The target was a STAS/SEC14 domain-containing protein from the PVC group.

Target sequence: MPFNIEYDTDEDIIVSTFIGEITMTVVKEYLAALLPVLEETRCRKLLSDSRNGELKLSSIDILNFPKIAKASPLTENLKRAVLTKPGMSGYELYESISMTHGQNVKLFKTRAEAIAWLQADH

Starting antibody Fv, numbered sequentially along each chain: VH: EVQLVESGGGLVQPGGSLRLSCAASGYTFSDLNVHWVRQAPGKGLEWIGGIYTGVGYIIFSPKFKGRFTISADTSKNTAYLQMNSLRAEDTAVYYCARFDIASPDDYWGQGTLVTVSS VL: DIQMTQSPSSLSASVGDRVTITCRASSSVSVGIAHWYQQKPGKAPKLLIYSTSKLASGVPSRFSGSRSGTDFTLTISSLQPEDFATYYCQQRDFRTGPITFGQGTKVEIK

Backbone model:
């Protein structure tokens, strides 16, 4: 599978790890898998580790992602940290468009910074 | 306020079919996420399956896959449980429930009784 | 499949007693979360404890939940007359698997 979803009970954070190409098909499969995890954990803090994933979405796909996310569990109440590597394309656009549509998303380069932000009461 | 109301229960003969409805009101209608749970008389709770209309996903307990189907009509905010090839052991109160993703609350209907008997 | 085994299956206790109900998962695949439901006769279940230890809305502080390994515990620190009910633990296979309820524990007031 191109992704794995885990729940860290100590941190109270859902951790999604992506490996390989992240196409629109993968995104839709991921959102379907994420919803039961959100129901079971009642957790509102999501760490998306994309450091070993490659975003294979067109600019049009990225611009339309907030509409797809709105029809899914990725609501404004879900705090999402995204781990990327330097030089990965598309993630800055993704962050910008998501924030413009009121989604609580931020990019990070280290796990420690991402977790600290997820645990902040803001 | 969120409300769920089941309907469609009743008496049915073995081998018969019945469709239950779960009408939802009082919350955002961007999706309709509903689970079906049953309880045989004097017995515990048993999960049947669920539907997530926003992502187009349906999940079943392996026990019920093939005999029962779950569907929804989002324009009516209503989920359905179609039960086929009914047996005496399917006699139960059938609940629909929403396990709220946005808050620490659950919403359950009042239940509808299905009796499978000759 | 994950099976949840509750113990005891029933108990009798007096008002003011400390009551403990244990729910054991059959597999270590568990995400480490359980929910607890209270059900009174003729009523739908009511969420009591979510995410192992968090109180649902309006639930009195005499209720608490905890975990040790695959064992989950519901505790009522001082049993009240309104706590007569059947209690169910519930868990879900974390990877989009089935929801499973324990068989229930009936609590009777002496």
């Amino acid at each position: 599978m191109p992704f794995n979803i885990e729940y860290d009970t100590d941190e109270d954070i859902i951790v999604s790890t992506f490996i390989g190409e992240i196409t629109m098909t993968v995104v839709k499969e991921y959102l379907a898998a994420l919803l039961p995890v959100l129901e079971e954990t009642r957790c509102r803090k999501l760490l998306s580790d994309s450091r070993n994933g490659e975003l294979k979405l067109s600019s049009i796909d990225i611009l339309n992602f907030p509409k797809i996310a709105k029809a899914s569990p990725l609501t404004e109440n879900l705090k999402r940290a995204v781990l990327t590597k330097p030089g990965m394309s598309g993630y800055e656009l993704y962050e910008s468009i998501s924030m413009t549509h009121g989604q609580n998303v931020k990019l990070f380069k280290t796990r420690a910074e991402a977790i600290a932000w997820l645990q902040a009461d803001h | 306020e969120v409300q769920l109301v089941e309907s469609g229960g009743g008496l049915v003969q073995p081998g018969g079919s019945l469709r239950l409805s779960c009408a939802a009101s009082g919350y955002t209608f961007s999706d309709l996420n509903v689970h079906w749970v049953r309880q045989a008389p004097g017995k515990g709770l048993e999960w049947i399956g669920g539907i997530y209309t926003g992502v187009g996903y349906i999940i079943f307990s392996p026990k019920f896959k093939g005999r029962f189907t779950i569907s929804a009509d989002t324009s009516k905010n209503t989920a359905y449980l179609q039960m086929n090839s009914l047996r005496a052991e399917d006699t139960a109160v059938y609940y629909c429930a929403r396990f709220d993703i946005a808050s620490p609350d659950d919403y359950w209907g009042q239940g509808t009784l299905v009796t499978v008997s000759s | 499949d994950i099976q949840m085994t509750q113990s005891p299956s029933s108990l009798s206790a007096s008002v003011g007693d400390r009551v403990t109900i244990t729910c054991r998962a059959s597999s270590s695949v568990s995400v480490g979360i359980a929910h607890w439901y209270q059900q009174k006769p003729g009523k739908a279940p009511k969420l009591l404890i979510y995410s192992t230890s968090k109180l649902a809305s309006g639930v009195p502080s005499r209720f608490s939940g905890s975990r040790s390994g695959t064992d989950f515990t519901l505790t009522i620190s001082s049993l009240q007359p309104e706590d007569f009910a059947t209690y169910y633990c519930q868990q879900r296979d974390f990877r989009t698997g089935p929801i499973t309820f324990g068989q229930g524990t009936k609590v009777e007031i002496k």

All structures and changes in binding described here were predicted, not measured.

The first variant was VH F99I + VH S103W + VL K54Y. VH Phe99 grazed target Glu39 and Arg42, VH Ser103 grazed Arg42, and VL Lys54 formed a salt bridge with target Asp12. The prediction was that binding went down. No reliable pose emerged, but losing a charge pair and adding a bulky indole were both possible costs.

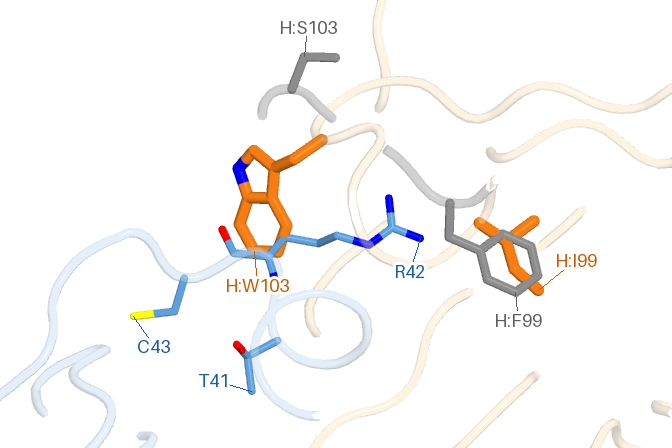
VH S103W + VH F99I on the parent's pose near target Thr41, Arg42 and Cys43, with old side chains gray, new ones orange and target residues blue. The close-ups each come from a single predicted structure, whose polar contacts are dashed; the text follows the consensus of the predictions, so the two can differ.

In VL G32S + R92E + F94L, Gly32 had lain near target Thr9, and Phe94 against target Tyr7, Val37 and Thr41. VL Arg92 had contacted target Pro36 and Glu40 and paired with Glu39. The modelled interface was much less stable. The complex could not be placed with confidence; a new carboxylate facing two target glutamates probably brought repulsion.

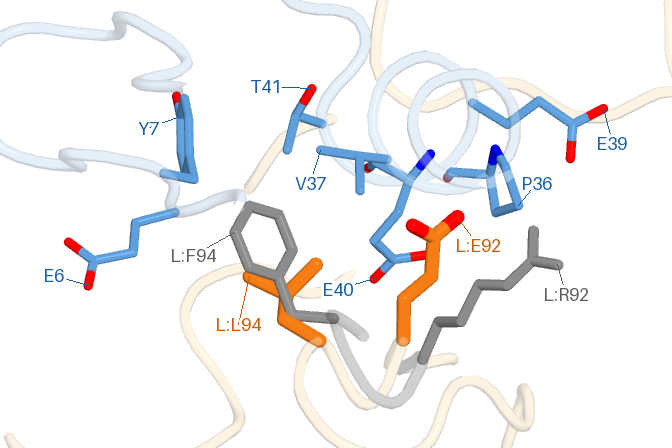
VL F94L + R92E on the parent's pose near target Tyr7, Glu39 and Glu40.

VH N33D + VL G32S replaced an asparagine lightly touching target Leu35 and Glu39, and the glycine near Thr9. The variant was predicted to reduce affinity. Its pose was uncertain. An acid beside target Glu39 may have been unfavorable, although the serine could also have contributed.

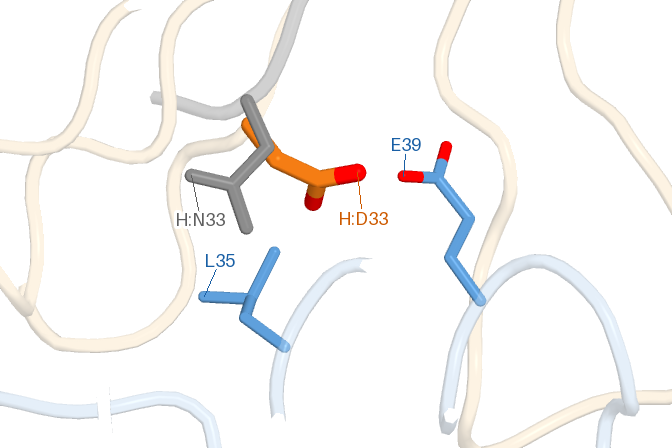
VH N33D with target Leu35 and Glu39.

In VH D31S + G56D + S103D, only Ser103 had touched the target at all steadily, brushing Arg42. Judged against the parent, the variant conferred improved predicted binding, and it became the new parent. VH Ser31 approached target Ala71, Ser72 and Pro73, and VL Ile33 gained contact with Glu40, while neither new aspartate held a contact. A small neutral residue perhaps suited that target segment better than an acid.

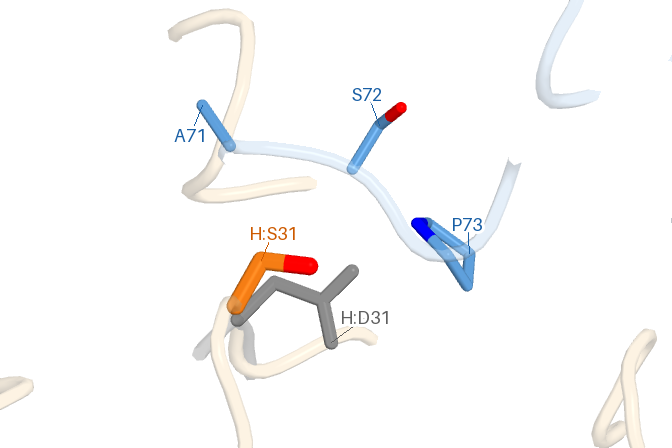
VH D31S with target Ala71, Ser72 and Pro73.

VH G54S + VL I33P + VL F94L altered a glycine skimming target Ala71 and two side chains resting on Tyr7, Glu40 and Thr41. Computed affinity turned out higher, and all three replacements were carried forward. Both VL positions kept their partners, and VH Ser54 lightly touched target Leu35, Ala71 and Ser72. VH Phe29 now lay against target Ala71, Ser72 and Pro73. More compact VL side chains may have let the Fv settle onto this second patch.

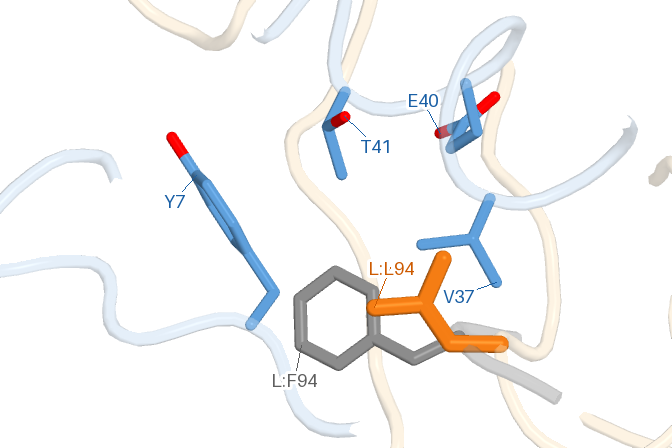
VL F94L with target Tyr7, Val37, Glu40 and Thr41.

VH S31D + VH F99Y + VL P33I included two reversions. In the parent, VH Ser31 hydrogen-bonded to the backbone of target Ala71, VH Phe99 rested on Glu39, and VL Pro33 covered Tyr7, Glu40 and Thr41. Predicted binding fell. VH Tyr99 and VL Ile33 kept those partners, but VH Asp31 lost the hydrogen bonds and VH Phe29 left its patch. Aspartate cannot donate a side-chain hydrogen bond to a carbonyl, and new contacts with target Pro73 and Arg42 apparently did not compensate.

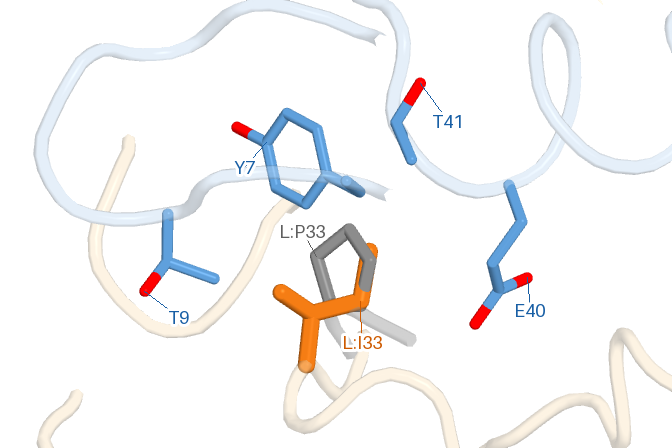
VL P33I with target Tyr7, Thr9, Glu40 and Thr41.

VL P33S + H35M removed that same proline, along with a histidine hydrogen-bonded to both the backbone and side chain of target Glu40. The interface was predicted to be far less stable. No dependable pose was found. Methionine could not reproduce the histidine's hydrogen bonds, and serine offered less nonpolar surface to target Tyr7, so either may have mattered.

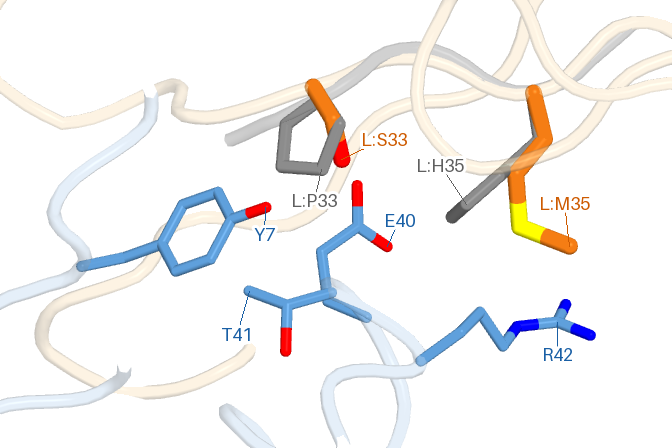
VL P33S + H35M on the parent's pose near target Tyr7, Glu40, Thr41 and Arg42.

In VH S31P + N33I + D105T, the serine had bonded to target Ala71, the asparagine had rested on Leu74, and the aspartate had grazed Arg42. In the model, this was a strongly affinity-reducing change. VH Ile33 and Thr105 kept the old contacts. VH Pro31 lay on target Ala71, Ser72 and Pro73 without hydrogen bonding, and VH Phe29 lost those residues. Proline has neither an amide hydrogen nor a hydroxyl, which suggested that packing alone was insufficient here.

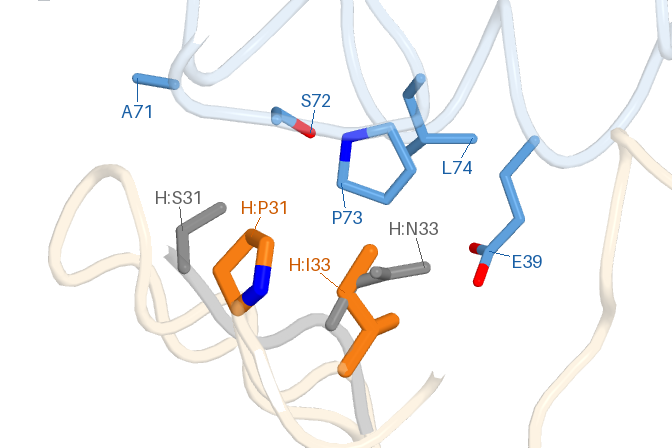
VH S31P + N33I with target Glu39, Ala71, Ser72, Pro73 and Leu74.

Next came VH S30T + V55G + D100R. Ser30 had skimmed target Ala71, Val55 had covered target Leu31, Ala32 and Leu35, and Asp100 had brushed target Arg42 and Pro73. Relative to the parent, the variant conferred greatly diminished computed binding. The pose changed: VH Thr30 lost contact, VH Gly55 only grazed target Leu35, and VH Arg100 reached Glu39 and Glu40 but came close to Arg42. Lost hydrophobic packing and repulsion between the arginines were both likely costs.

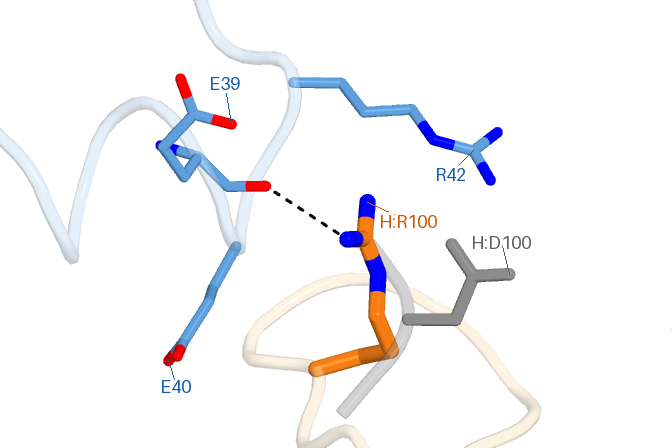
VH D100R with target Glu39, Glu40 and Arg42, the parent laid onto the new pose.

VH S31D + VL P33I + VL A34V again replaced the serine at target Ala71 and the proline at Tyr7, this time with an alanine that had no steady contact. Predicted affinity came out much lower. Without a trustworthy pose, the valine's role was unclear, but the two reversions had already fared poorly together.

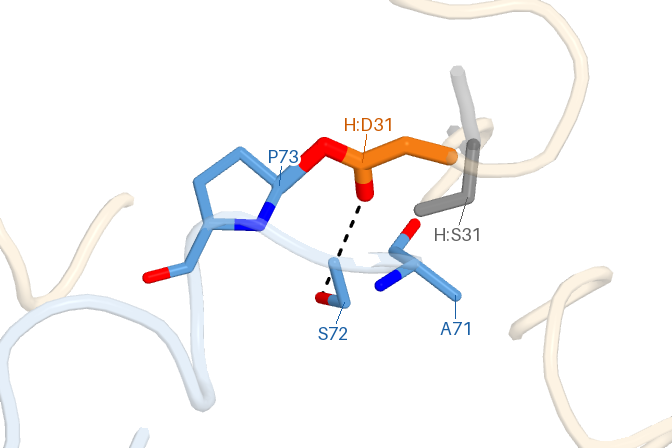
VH S31D with target Ala71, Ser72 and Pro73.

VL P33E + Q90R changed the proline on target Tyr7, Glu40 and Thr41 and a glutamine hydrogen-bonded to Glu40. The forecast was a steep drop in binding. VL Glu33 retained only target Tyr7, while VL Arg90 paired with Glu40 but sat near Arg42. VH Phe29 also lost most of its contacts. The new salt bridge seemingly could not offset the nearby like charge and reduced packing.

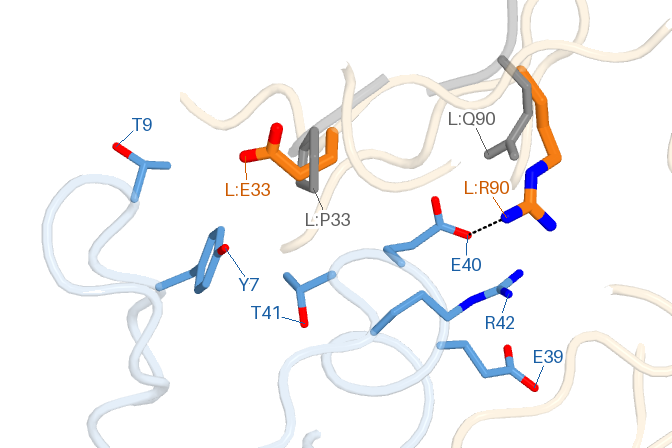
VL P33E + Q90R with target Tyr7, Glu40, Thr41 and Arg42.

In VH F29I + S54P + D106S, the phenylalanine had spanned target Ala71, Ser72, Pro73 and Glu76. The serine had grazed target Leu35, Ala71 and Ser72, and the aspartate had paired with Arg42. The predicted interface was much less stable. No pose was reliable enough to distinguish among a lost aromatic face, a constrained loop and a missing salt bridge.

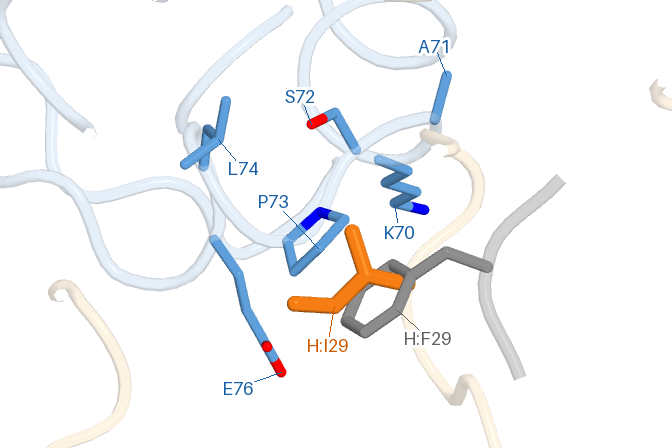
VH F29I on the parent's pose near target Ala71, Ser72, Pro73 and Glu76.

VH S30V + V55E + I101W replaced the serine near target Ala71, the valine on Leu31, Ala32 and Leu35, and an isoleucine touching Leu38, Arg42 and Leu74. Modelling indicated a change that sharply reduced affinity. The binding mode was unresolved. A charge on the hydrophobic helix face was probably unfavorable, and tryptophan may have been too large.

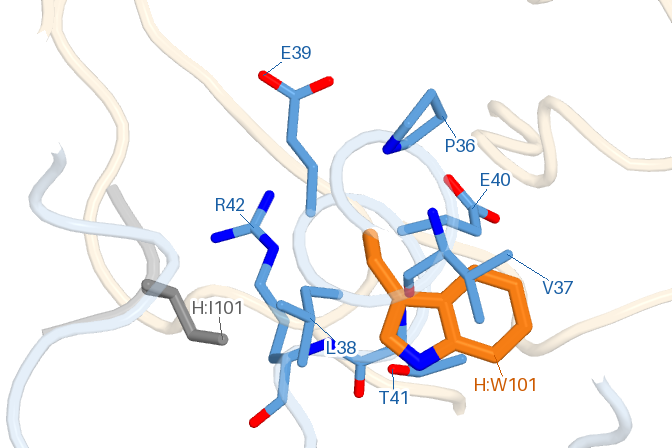
VH I101W on the parent's pose near target Leu38, Glu39 and Arg42.

VH Y52W + Y57N exchanged two tyrosines. Tyr52 had contacted target Leu35, Pro36 and Leu74 and hydrogen-bonded to Glu39, while Tyr57 had rested on target Ala32. Compared with the parent, the pair conferred weaker predicted binding. VH Trp52 kept the hydrogen bond and VH Asn57 bonded to the backbone of target Ala32, but VH residues 52 and 33 both lost Leu74. The lost packing apparently outweighed the added polar contact.

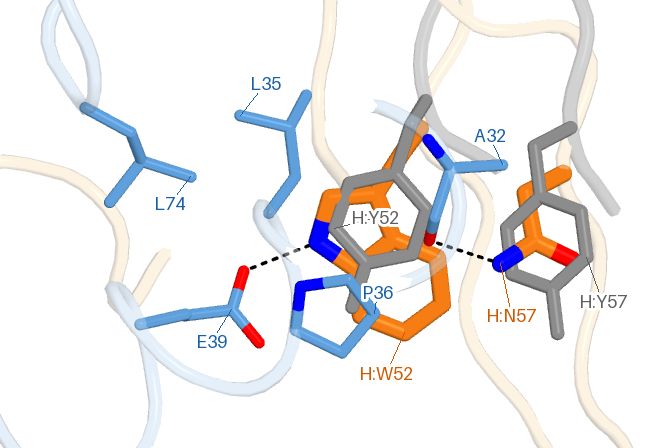
VH Y52W + Y57N with target Ala32, Leu35, Pro36, Glu39 and Leu74.

VH F29E + VL K54H removed the ring lying over target Pro73 and its neighbors, and the lysine paired with Asp12. Affinity was computed to be far lower. Neither new residue held a contact, and the bonds from VH Ser31 to target Ala71 disappeared, as did the contact of VH Asn33 with Leu74. Glutamate was probably ill suited to a largely nonpolar patch bordered by target Glu76.

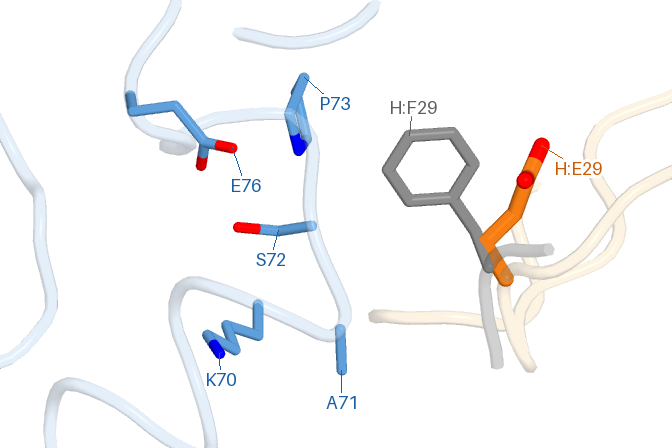
VH F29E with target Lys70, Ala71, Ser72, Pro73 and Glu76.

In VH S31T + A102G, the serine had been bonded to target Ala71 and the alanine had brushed Pro73 and Glu76. The prediction was that binding went up, and both replacements were kept. VH Thr31 retained packing and one hydrogen bond to target Ala71, while VH Gly102 made no steady contact. VH Pro104 gained a backbone hydrogen bond to target Arg42, although VH Asp106 lost its salt bridge and VH Asn33 lost Leu74. Threonine preserved the hydroxyl, and glycine may have let CDR-H3 adjust, but the contacts did not clearly explain the gain.

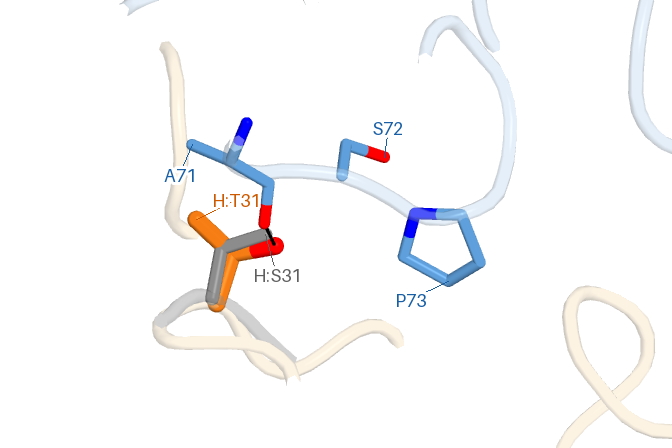
VH S31T with target Ala71, Ser72 and Pro73.

That variant was the best overall, with a confidently modelled interface and far better predicted binding than the start. It carried VH D31T + G54S + G56D + A102G + S103D and VL I33P + F94L.

Final sequence: VH: EVQLVESGGGLVQPGGSLRLSCAASGYTFSTLNVHWVRQAPGKGLEWIGGIYTSVDYIIFSPKFKGRFTISADTSKNTAYLQMNSLRAEDTAVYYCARFDIGDPDDYWGQGTLVTVSS VL: DIQMTQSPSSLSASVGDRVTITCRASSSVSVGPAHWYQQKPGKAPKLLIYSTSKLASGVPSRFSGSRSGTDFTLTISSLQPEDFATYYCQQRDLRTGPITFGQGTKVEIK

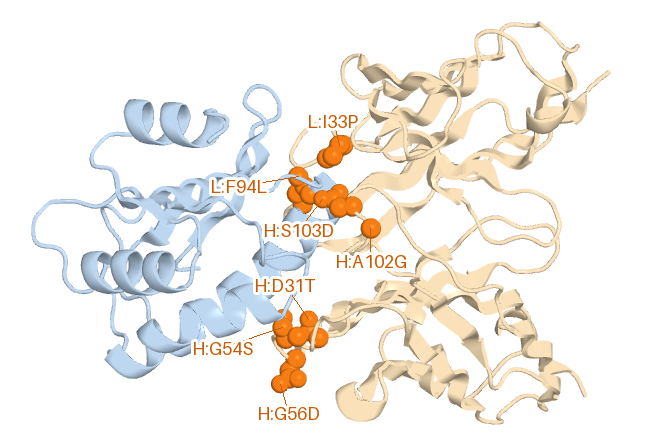
The whole final complex, with the target pale blue, the binder pale orange and side chains that differ from the start as orange spheres.

Although no replacement was tested alone, the predictions favored polar partners for target Glu39 and Glu40: VH His35 and Tyr52, and VL His35, Gln90 and Arg92. They favored nonpolar packing around that center, with VH Val55 and Tyr57 on the target helix at Ala32, and VL Pro33 and Leu94 on target Tyr7 and Thr41. The target segment from Ala71 to Glu76 suited an aromatic ring at VH 29 and a small hydroxyl-bearing residue at VH 31. CDR-H3 met the basic loop through VH Asp103, paired with target Arg44, and the VH Pro104 backbone, bonded to Arg42.

The predictions argued against acids facing the target glutamates or at VH 29, 31 and 55, and against arginines near target Arg42. They also disfavored proline at VH 31, tryptophan at VH 52, 101 or 103, and giving up established packing for a new polar contact.